Designing a minibinder against an AAA+ ATPase domain

The target was an AAA+ ATPase domain-containing protein from a Clostridiales bacterium.

Target sequence: MNANRHLFLTGEPQAGKTTLINRLLARHPGWAVKGFCTYMECTPGHEAIVTVYIAPITPCDWYRKEEALAGIRLVSRREAFPGAFDRVGARILRESVGADLVIMDELGFLENEALAFQQTVLETLQGETPVLGVIKPTSTPFLDLVRGYPHVHILAVNPDDREDQYLKASRFVAAAVQYYQASQHIITHK

Starting binder sequence: GREELLAELIRLLEEQIDKSRALAAASGDPSNLRVVKAPTGVDQTVITLSDEGQAAVGGIAKQIVETFAKLKPKRISGSRMEEYYDAPDPQ

Predicted complex (target, then binder):
């Protein structure tokens, strides 16, 4: 059905959502995959600092880690850096044109003040390219808008039934990508 | 020692964050300072660092992690943010 285009996984922090995405992508090496992920770093035994970055799924020549610091936790404070999302995250998404699938792992609270990024996310969802993402269950105006956006489906993932959820996600995403690829073939007329 | 070096680098990072935010707020560039009107009537300001300020903060943060990653930095999915970023301050 044409209504089934975008899939966002949600659930508890240790539910295995990123592992599910990586497993799914490994089954489809022929897909042109773009998009972003977020990740944290901390030093073992010296957790005085936690850094959060946004990064492209596929390498790109312009990406610099220093410019992509999205958040930082210190003993004294926590700070978000909307510029990482607005400049780096938004550019990653704008350069995802032509992909078979766009990854958004993950949408959370650090981008609350990153308006250019938020707009670019919504523009991506408005387009024809399927999105596979992760969205925190937290309610914010932006996250609520994403969850309610046209053609977005939410799948809850939990640690107790990972194989069933993987199969559901895999079928959804494969169908969405196949539909998109078929529509691109018709439009281009070979 | 190493604890004193870490504390000094953290202090430098905090100073750079404050400096970069102050420069962004004073720049006169609306891309660096935005006033958000809240339904409650209490306005909030949003500061977005300049490219230079962002890179300066990010560079120091990167240096700290690289200097103290004797066991290698652990790359952790953003979906686990509640466990690390939101958790109570580590000791």
């Amino acid at each position: 059905m044409n209504a089934n285009r975008h899939l966002f996984l949600t659930g508890e922090p240790q539910a295995g959502k990123t592992t599910l995405i990586n497993r799914l992508l490994a089954r489809h090496p022929g897909w042109a995959v773009k998009g972003f992920c977020t990740y944290m770093e901390c030093t073992p035994g010296h957790e005085a600092i936690v850094t959060v970055y946004i990064a492209p799924i596929t390498p790109c020549d312009w990406y610099r880690k220093e410019e992509a610091l999205a958040g930082i936790r210190l003993v004294s404070r926590r700070e978000a850096f909307p510029g990482a999302f607005d400049r780096v995250g938004a550019r990653i998404l704008r350069e995802s044109v032509g992909a078979d699938l766009v990854i958004m792992d993950e949408l959370g609270f650090l981008e609350n003040e990153a308006l250019a990024f938020q707009q670019t996310v919504l523009e991506t969802l408005q387009g024809e390219t399927p999105v596979l993402g992760v969205i925190k269950p937290t309610s914010t105006p932006f996250l609520d808008l994403v969850r309610g956006y046209p053609h977005v489906h939410i799948l809850a993932v939990n640690p107790d039934d990972r194989e069933d959820q993987y199969l559901k996600a895999s079928r959804f995403v494969a169908a969405a990508v196949q539909y998109y690829q078929a529509s691109q073939h018709i439009i281009t007329h070979k | 020692g190493r604890e004193e070096l870490l504390a000094e680098l953290i202090r430098l990072l905090e100073e750079q964050i404050d400096k970069s935010r102050a420069l962004a707020a004073a720049s006169g560039d609306p891309s660096n300072l935005r006033v958000v009107k809240a339904p409650t009537g209490v306005d909030q300001t949003v500061i977005t660092l300049s490219d230079e300020g962002q890179a300066a903060v990010g560079g120091i943060a990167k240096q700290i992690v690289e200097t103290f990653a004797k066991l290698k930095p652990k790359r952790i999915s953003g979906s686990r943010m509640e466990e690390y970023y939101d958790a109570p301050d580590p000791q």

All structures and outcomes here are computed predictions of the interface, and none was checked by experiment.

Trial 1, N32A+Y85F, left the ranking about the same, so the starting design remained the baseline. Binder loop position 32 made no steady contact before or after. In the third helix, F85 kept most of the tyrosine's packing, against target V52, G71, I72, R73, R78 and L110, but lost touch with target F109 and gave up a hydrogen bond to the backbone of target E79. The hydroxyl appeared dispensable.

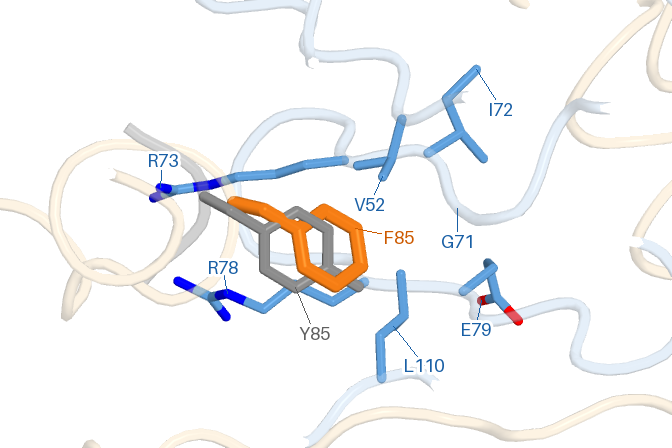
Y85F beside target V52, I72, R73, R78 and E79, with the old side chain gray, the new one orange and target residues blue. Dashes in these pictures mark polar contacts in a single prediction; the description keeps to bonds found in a majority of the models.

Trial 2, T48Q+A87T, ranked far worse and was discarded. Both positions lay in binder loops. T48 had only grazed target P82, G83 and R87, whereas Q48 hydrogen-bonded to target D86. T87 kept the alanine's backbone hydrogen bonds to target R73 and R78. Elsewhere, binder S79 lost its bond to target E106, and binder Y84 left target C42. These modest changes did not explain so large a drop.

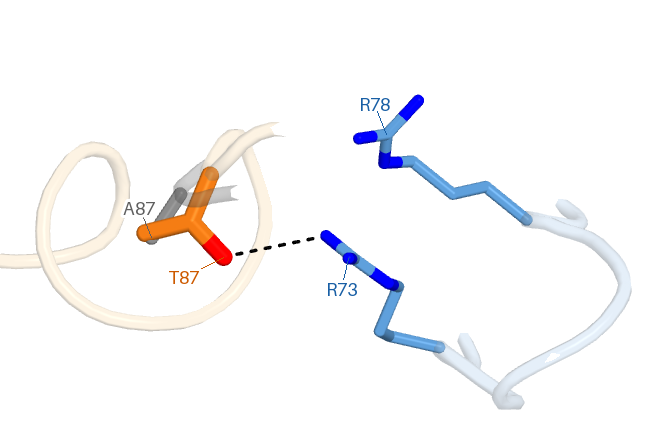
A87T with target R73 and R78.

In trial 3, I10P+Q54I, the predicted effect was strongly negative, and the pair was dropped. I10, in the first helix, had packed against target I49, while P10 met target H46. In the second helix, Q54 had touched target E67 and hydrogen-bonded to the backbone of target L69, but I54 found no steady partner. The binder shifted, losing contacts with target F81 and E113. Proline cannot donate a backbone hydrogen bond and may have distorted the helix, though neither mutation was tested alone.

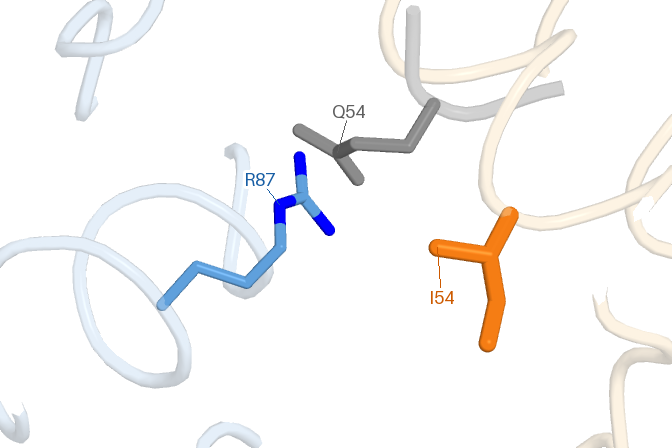
Q54I near target R87, with the old binder laid onto the new pose.

Trial 4, S79D+Y85F, ranked better and became the baseline. In the loop before the third helix, S79 had made a backbone hydrogen bond to target E106. D79 formed a salt bridge with target K17 and hydrogen bonds with target Q14 and K136, despite lying near the like charge of target E106. F85 behaved as in trial 1, which pointed to D79 as the likelier source of the gain. This part of the target resembles a phosphate-binding loop, a natural home for a carboxylate.

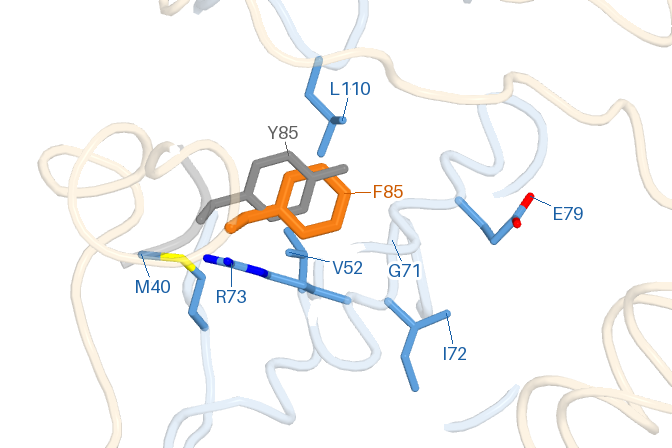
Y85F among target M40, V52, I72, R73, E79 and L110.

Trial 5, T45Y+R80D, was expected to hurt and was not kept. Position 45, in the binder's second strand, retained its backbone pairing with target R78 and A80, but the tyrosine added no contact. Loop residue R80 had packed against target Q14, and D80 instead hydrogen-bonded to that residue's backbone. The contacts offered no clear cause, although a second acid beside binder D79 may have been unfavorable.

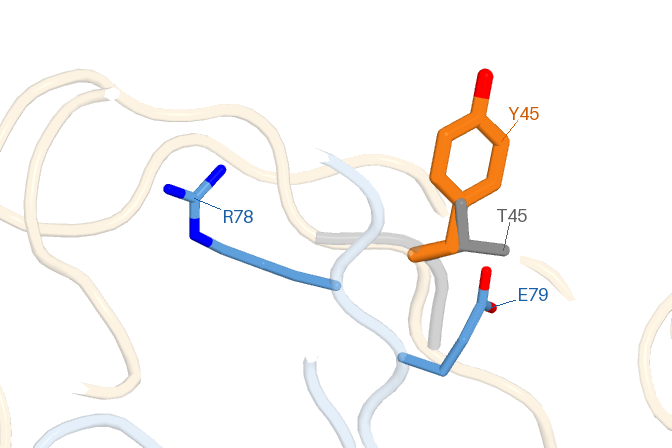
T45Y with target R78 and E79.

Trial 6, E14W+V42D, was much less likely to bind, by the model, and was rejected. In the first helix, W14 packed against target L74, R77 and E79 but forfeited the glutamate's salt bridge to target R77. In the second strand, D42 replaced the valine's packing on target R78 with a salt bridge. Nearby, binder A38 and P39 lost their contacts with target F109 and T138, respectively. Aspartate is a poor strand former and may have unsettled this region, but the tryptophan could also have contributed.

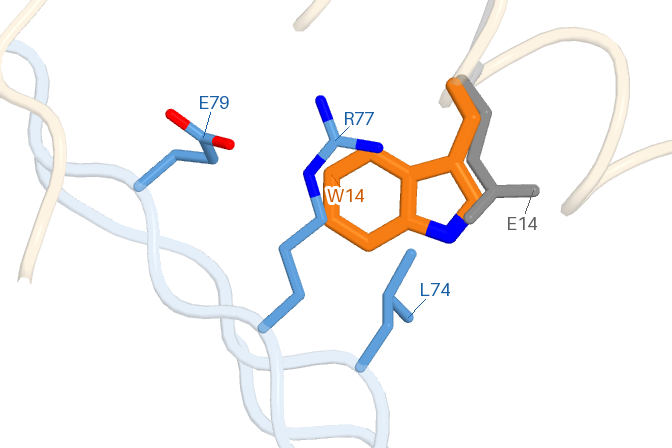
E14W beside target L74, R77 and E79.

Trial 7, P39A+Y84V, was expected to reduce affinity sharply, so the baseline stood. Loop residue P39 had rested on target F109 and T138, and alanine reached only F109. In the third helix, V84 still touched target M40 and V50 but lost the tyrosine's contact with target C42. Binder V36, A38 and Q44 also came away from target F109. Shrinking both side chains probably loosened the hydrophobic packing.

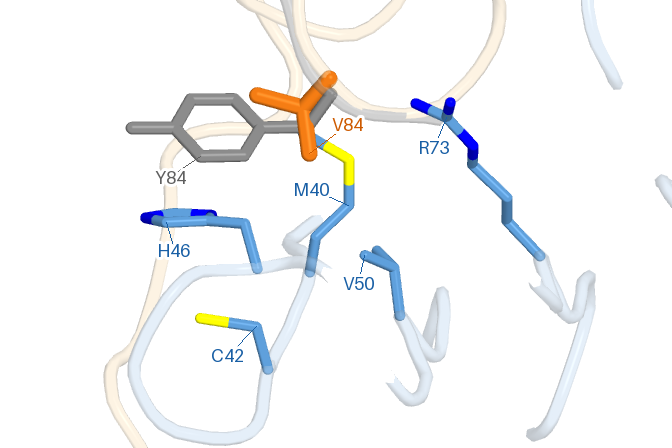
Y84V with target M40, C42, V50 and R73.

For trial 8, Q16F+I76L, the predicted effect was positive, and this design became the baseline. Q16, in the first helix, had no steady target contact, whereas F16 packed against target L69, I72 and F81. In the third strand, L76 kept the isoleucine's backbone pairing and packing with target M40. Covering a hydrophobic patch with the new ring was the likeliest benefit, although it was not isolated. The gain came despite lost salt bridges from binder E14 to target R77 and from binder D51 to target R87.

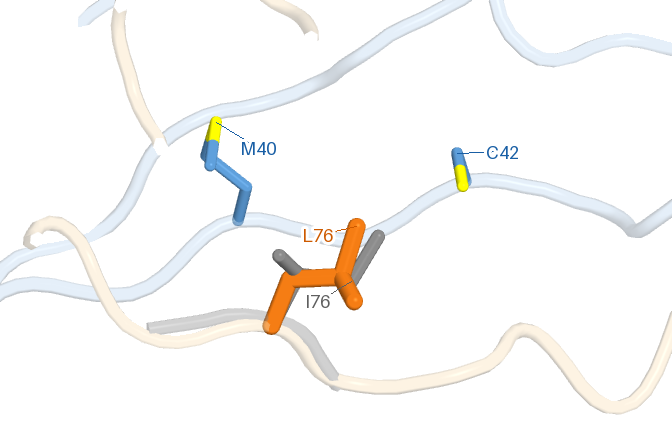
I76L next to target M40 and C42.

Trial 9, I47V+L76V, made no appreciable difference to the ranking and was not adopted. In the second strand, V47 lost contact with target E79 but still packed on target F81 and paired with the backbone of target A80. V76 held target M40 as leucine had. Both strand positions tolerated a smaller side chain, perhaps because their backbone hydrogen bonds survived.

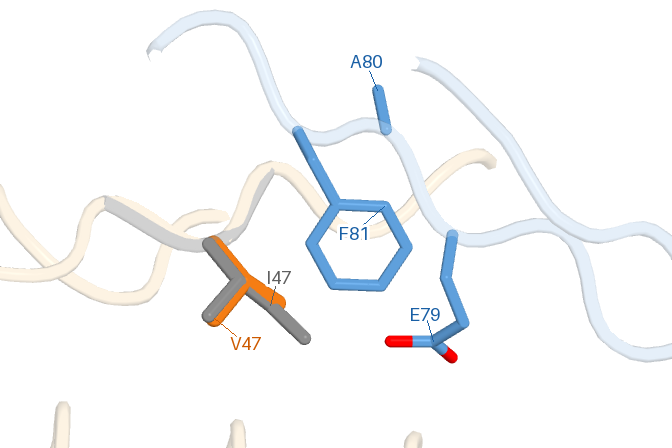
I47V with target E79, A80 and F81.

With I17Y+F68K in trial 10, the predicted effect was neutral, and the baseline stayed. In the first helix, Y17 exchanged packing on target I72 for target R77 while keeping target E79. In the second helix, F68 had packed against target E41, C42 and T51. K68 still touched the first two and hydrogen-bonded to target T51 and the backbones of target E41 and I49. Polar contacts may have compensated for the missing ring.

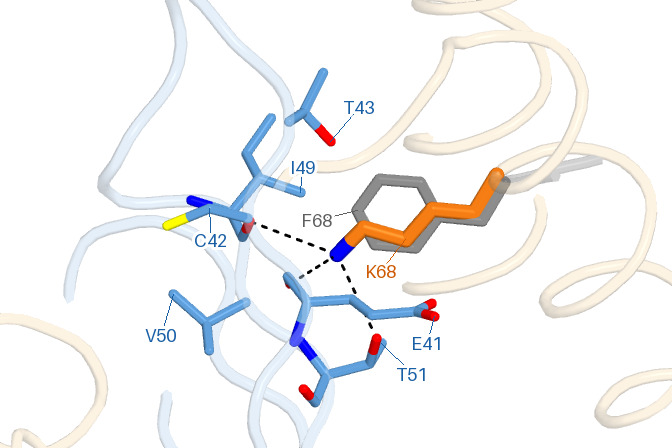
F68K among target E41, C42, I49 and T51.

Trial 11, D79M+R80F, ranked level with the baseline and was set aside. M79 gave up the salt bridge to target K17 and the bond to target Q14, but packed against target P13, K17, E106, V134 and K136. Its loop neighbor F80 traded the arginine's contacts with target Q14 for packing on target P13. A negative charge at binder position 79 was therefore not essential, and hydrophobic packing seemed able to substitute for it.

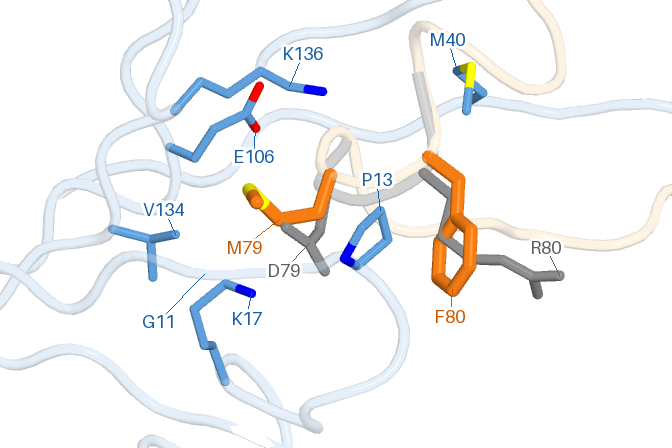
D79M+R80F with target P13, K17, E106, V134 and K136.

Trial 12, Q54E+P90D, was expected neither to help nor to hurt, and was not retained. In this baseline, Q54 of the second helix hydrogen-bonded to target R87, and E54 turned that into a salt bridge. Near the binder's C-terminus, P90 had only brushed target R73, and D90 made no steady contact. Charge pairing brought no evident gain, possibly because water competes well for such surface groups.

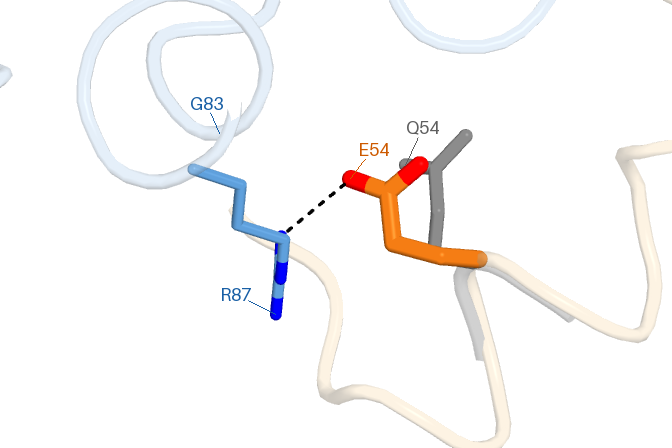
Q54E near target G83 and R87.

Trial 13, L13F+D18S, left predicted affinity essentially unchanged, and the baseline was kept. Both mutations lay in the first helix. F13 preserved the leucine's packing on target I72 and L74 and also reached target I49 and T51. S18 lost the aspartate's salt bridge to target R77, while binder E14 regained one. Gains and losses may have canceled.

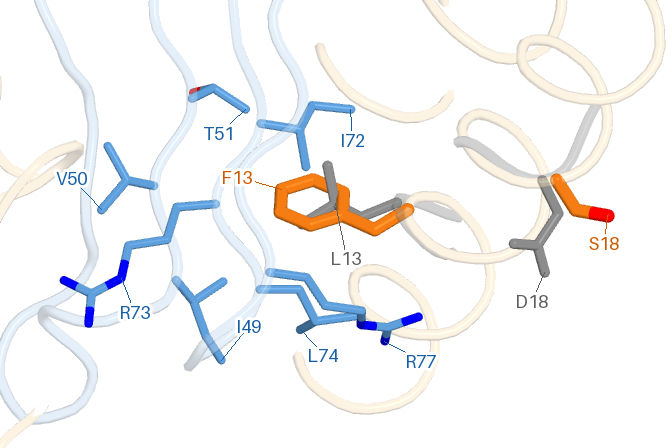
L13F+D18S with target I49, T51, I72, L74 and R77.

In trial 14, K37R+L76F ranked about the same and was not carried forward. Position 37, in the first strand, hardly reached target F109 with either side chain. F76 kept the backbone pairing with target M40 but packed on target C42 instead. Position 76 had now accepted several hydrophobic shapes, suggesting that its exact side chain mattered little.

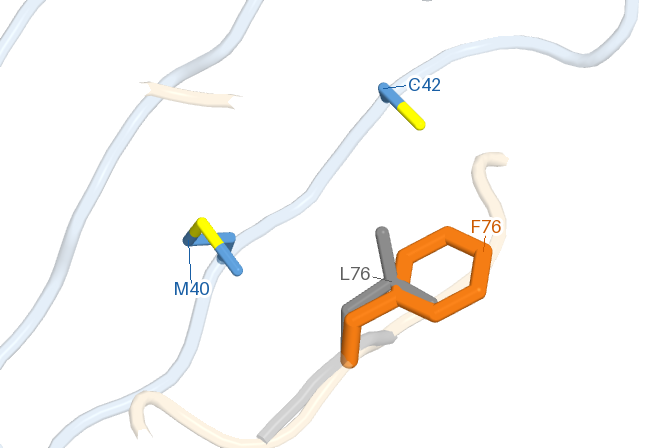
L76F beside target M40 and C42.

Trial 15, L13I+F85M, was about as likely to bind as the baseline, by the model, and did not replace it. I13 packed on target I72 and L74 just as leucine had. M85 lost target L110 but kept the other contacts of the phenylalanine, including target V52, I72 and R78. This pocket seemed to accept hydrophobic bulk without requiring a ring.

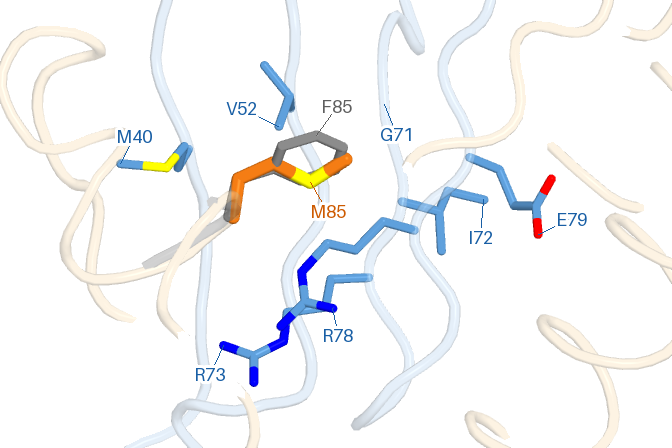
F85M among target V52, G71, I72, R73 and R78.

Trial 16, K74W+E82D, had no clear predicted effect and was left behind. In the third strand, W74 preserved backbone pairing with target C42 and packing on target P44, and added contact with target E47. In the third helix, the shorter D82 lost the glutamate's salt bridge to target K136. Either that bridge contributed little or the tryptophan made up for it.

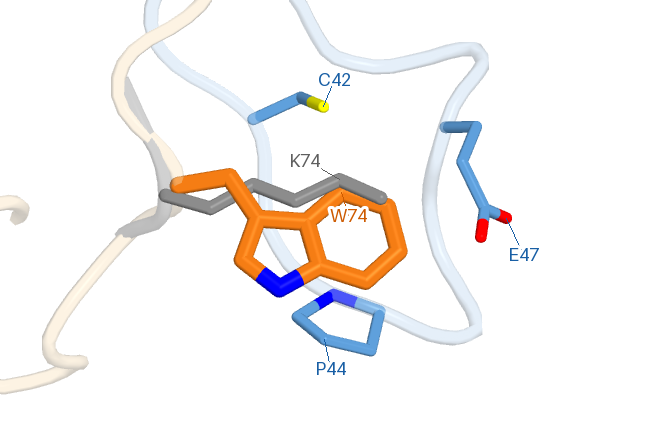
K74W with target C42, P44 and E47.

Trial 17, K62R+P73M, did not move the ranking appreciably, so the baseline held. In the second helix, R62 kept the lysine's packing on target E66 and added a salt bridge to it. Loop residue M73 touched target E41 as proline had. Again, an extra charge pair brought no evident benefit.

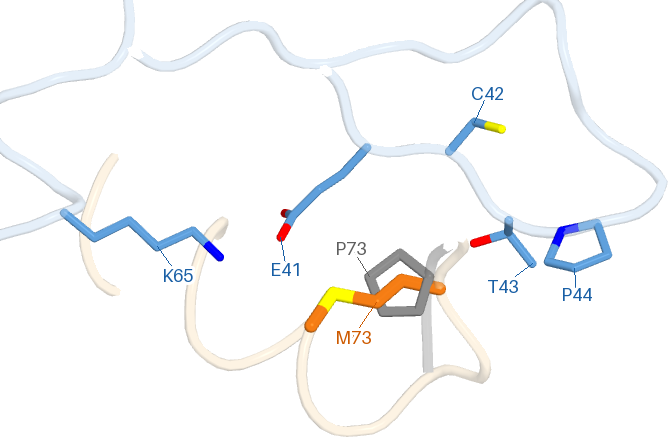
P73M near target E41, C42, T43 and P44.

The best design overall came from trial 8 and carried Q16F+I76L+S79D+Y85F. It ranked far better than the start, and its interface was predicted with confidence.

Final binder sequence: GREELLAELIRLLEEFIDKSRALAAASGDPSNLRVVKAPTGVDQTVITLSDEGQAAVGGIAKQIVETFAKLKPKRLSGDRMEEYFDAPDPQ

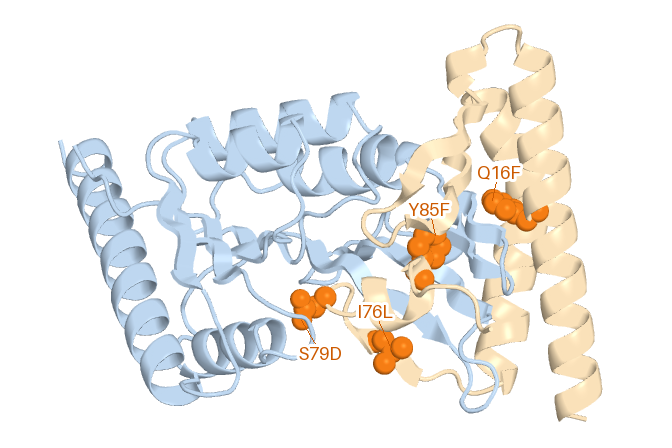
The final complex, with the target pale blue, the binder pale orange and side chains that differ from the start shown as orange spheres.

For this target, the predictions favored a binder that paired with exposed strand edges and covered the hydrophobic patches around them. Binder positions 45 and 47 paired with target R78 and A80, while binder positions 74, 76 and 78 paired with target C42, M40 and T38. Hydrophobic side chains of varying size suited positions 47 and 76. The preferred packing came from phenylalanine at binder position 16 against target L69, I72 and F81, a hydrophobic residue at 13 against target I72 and L74, and tyrosine, phenylalanine or methionine at 85 against target V52 and I72. At binder position 79, the predictions favored a side chain that engaged the site around target K17, either aspartate or, alongside F80, methionine.

The predictions also favored keeping binder P39 and its neighbors on target F109, V42 on target R78, and Y84 on target M40 and C42. Extra surface salt bridges offered little. The changes to avoid were proline within the first helix, smaller residues at 39 and 84, and the combinations E14W+V42D, T48Q+A87T and T45Y+R80D. Each setback involved paired mutations, so these cautions applied to the pairs more firmly than to any single residue.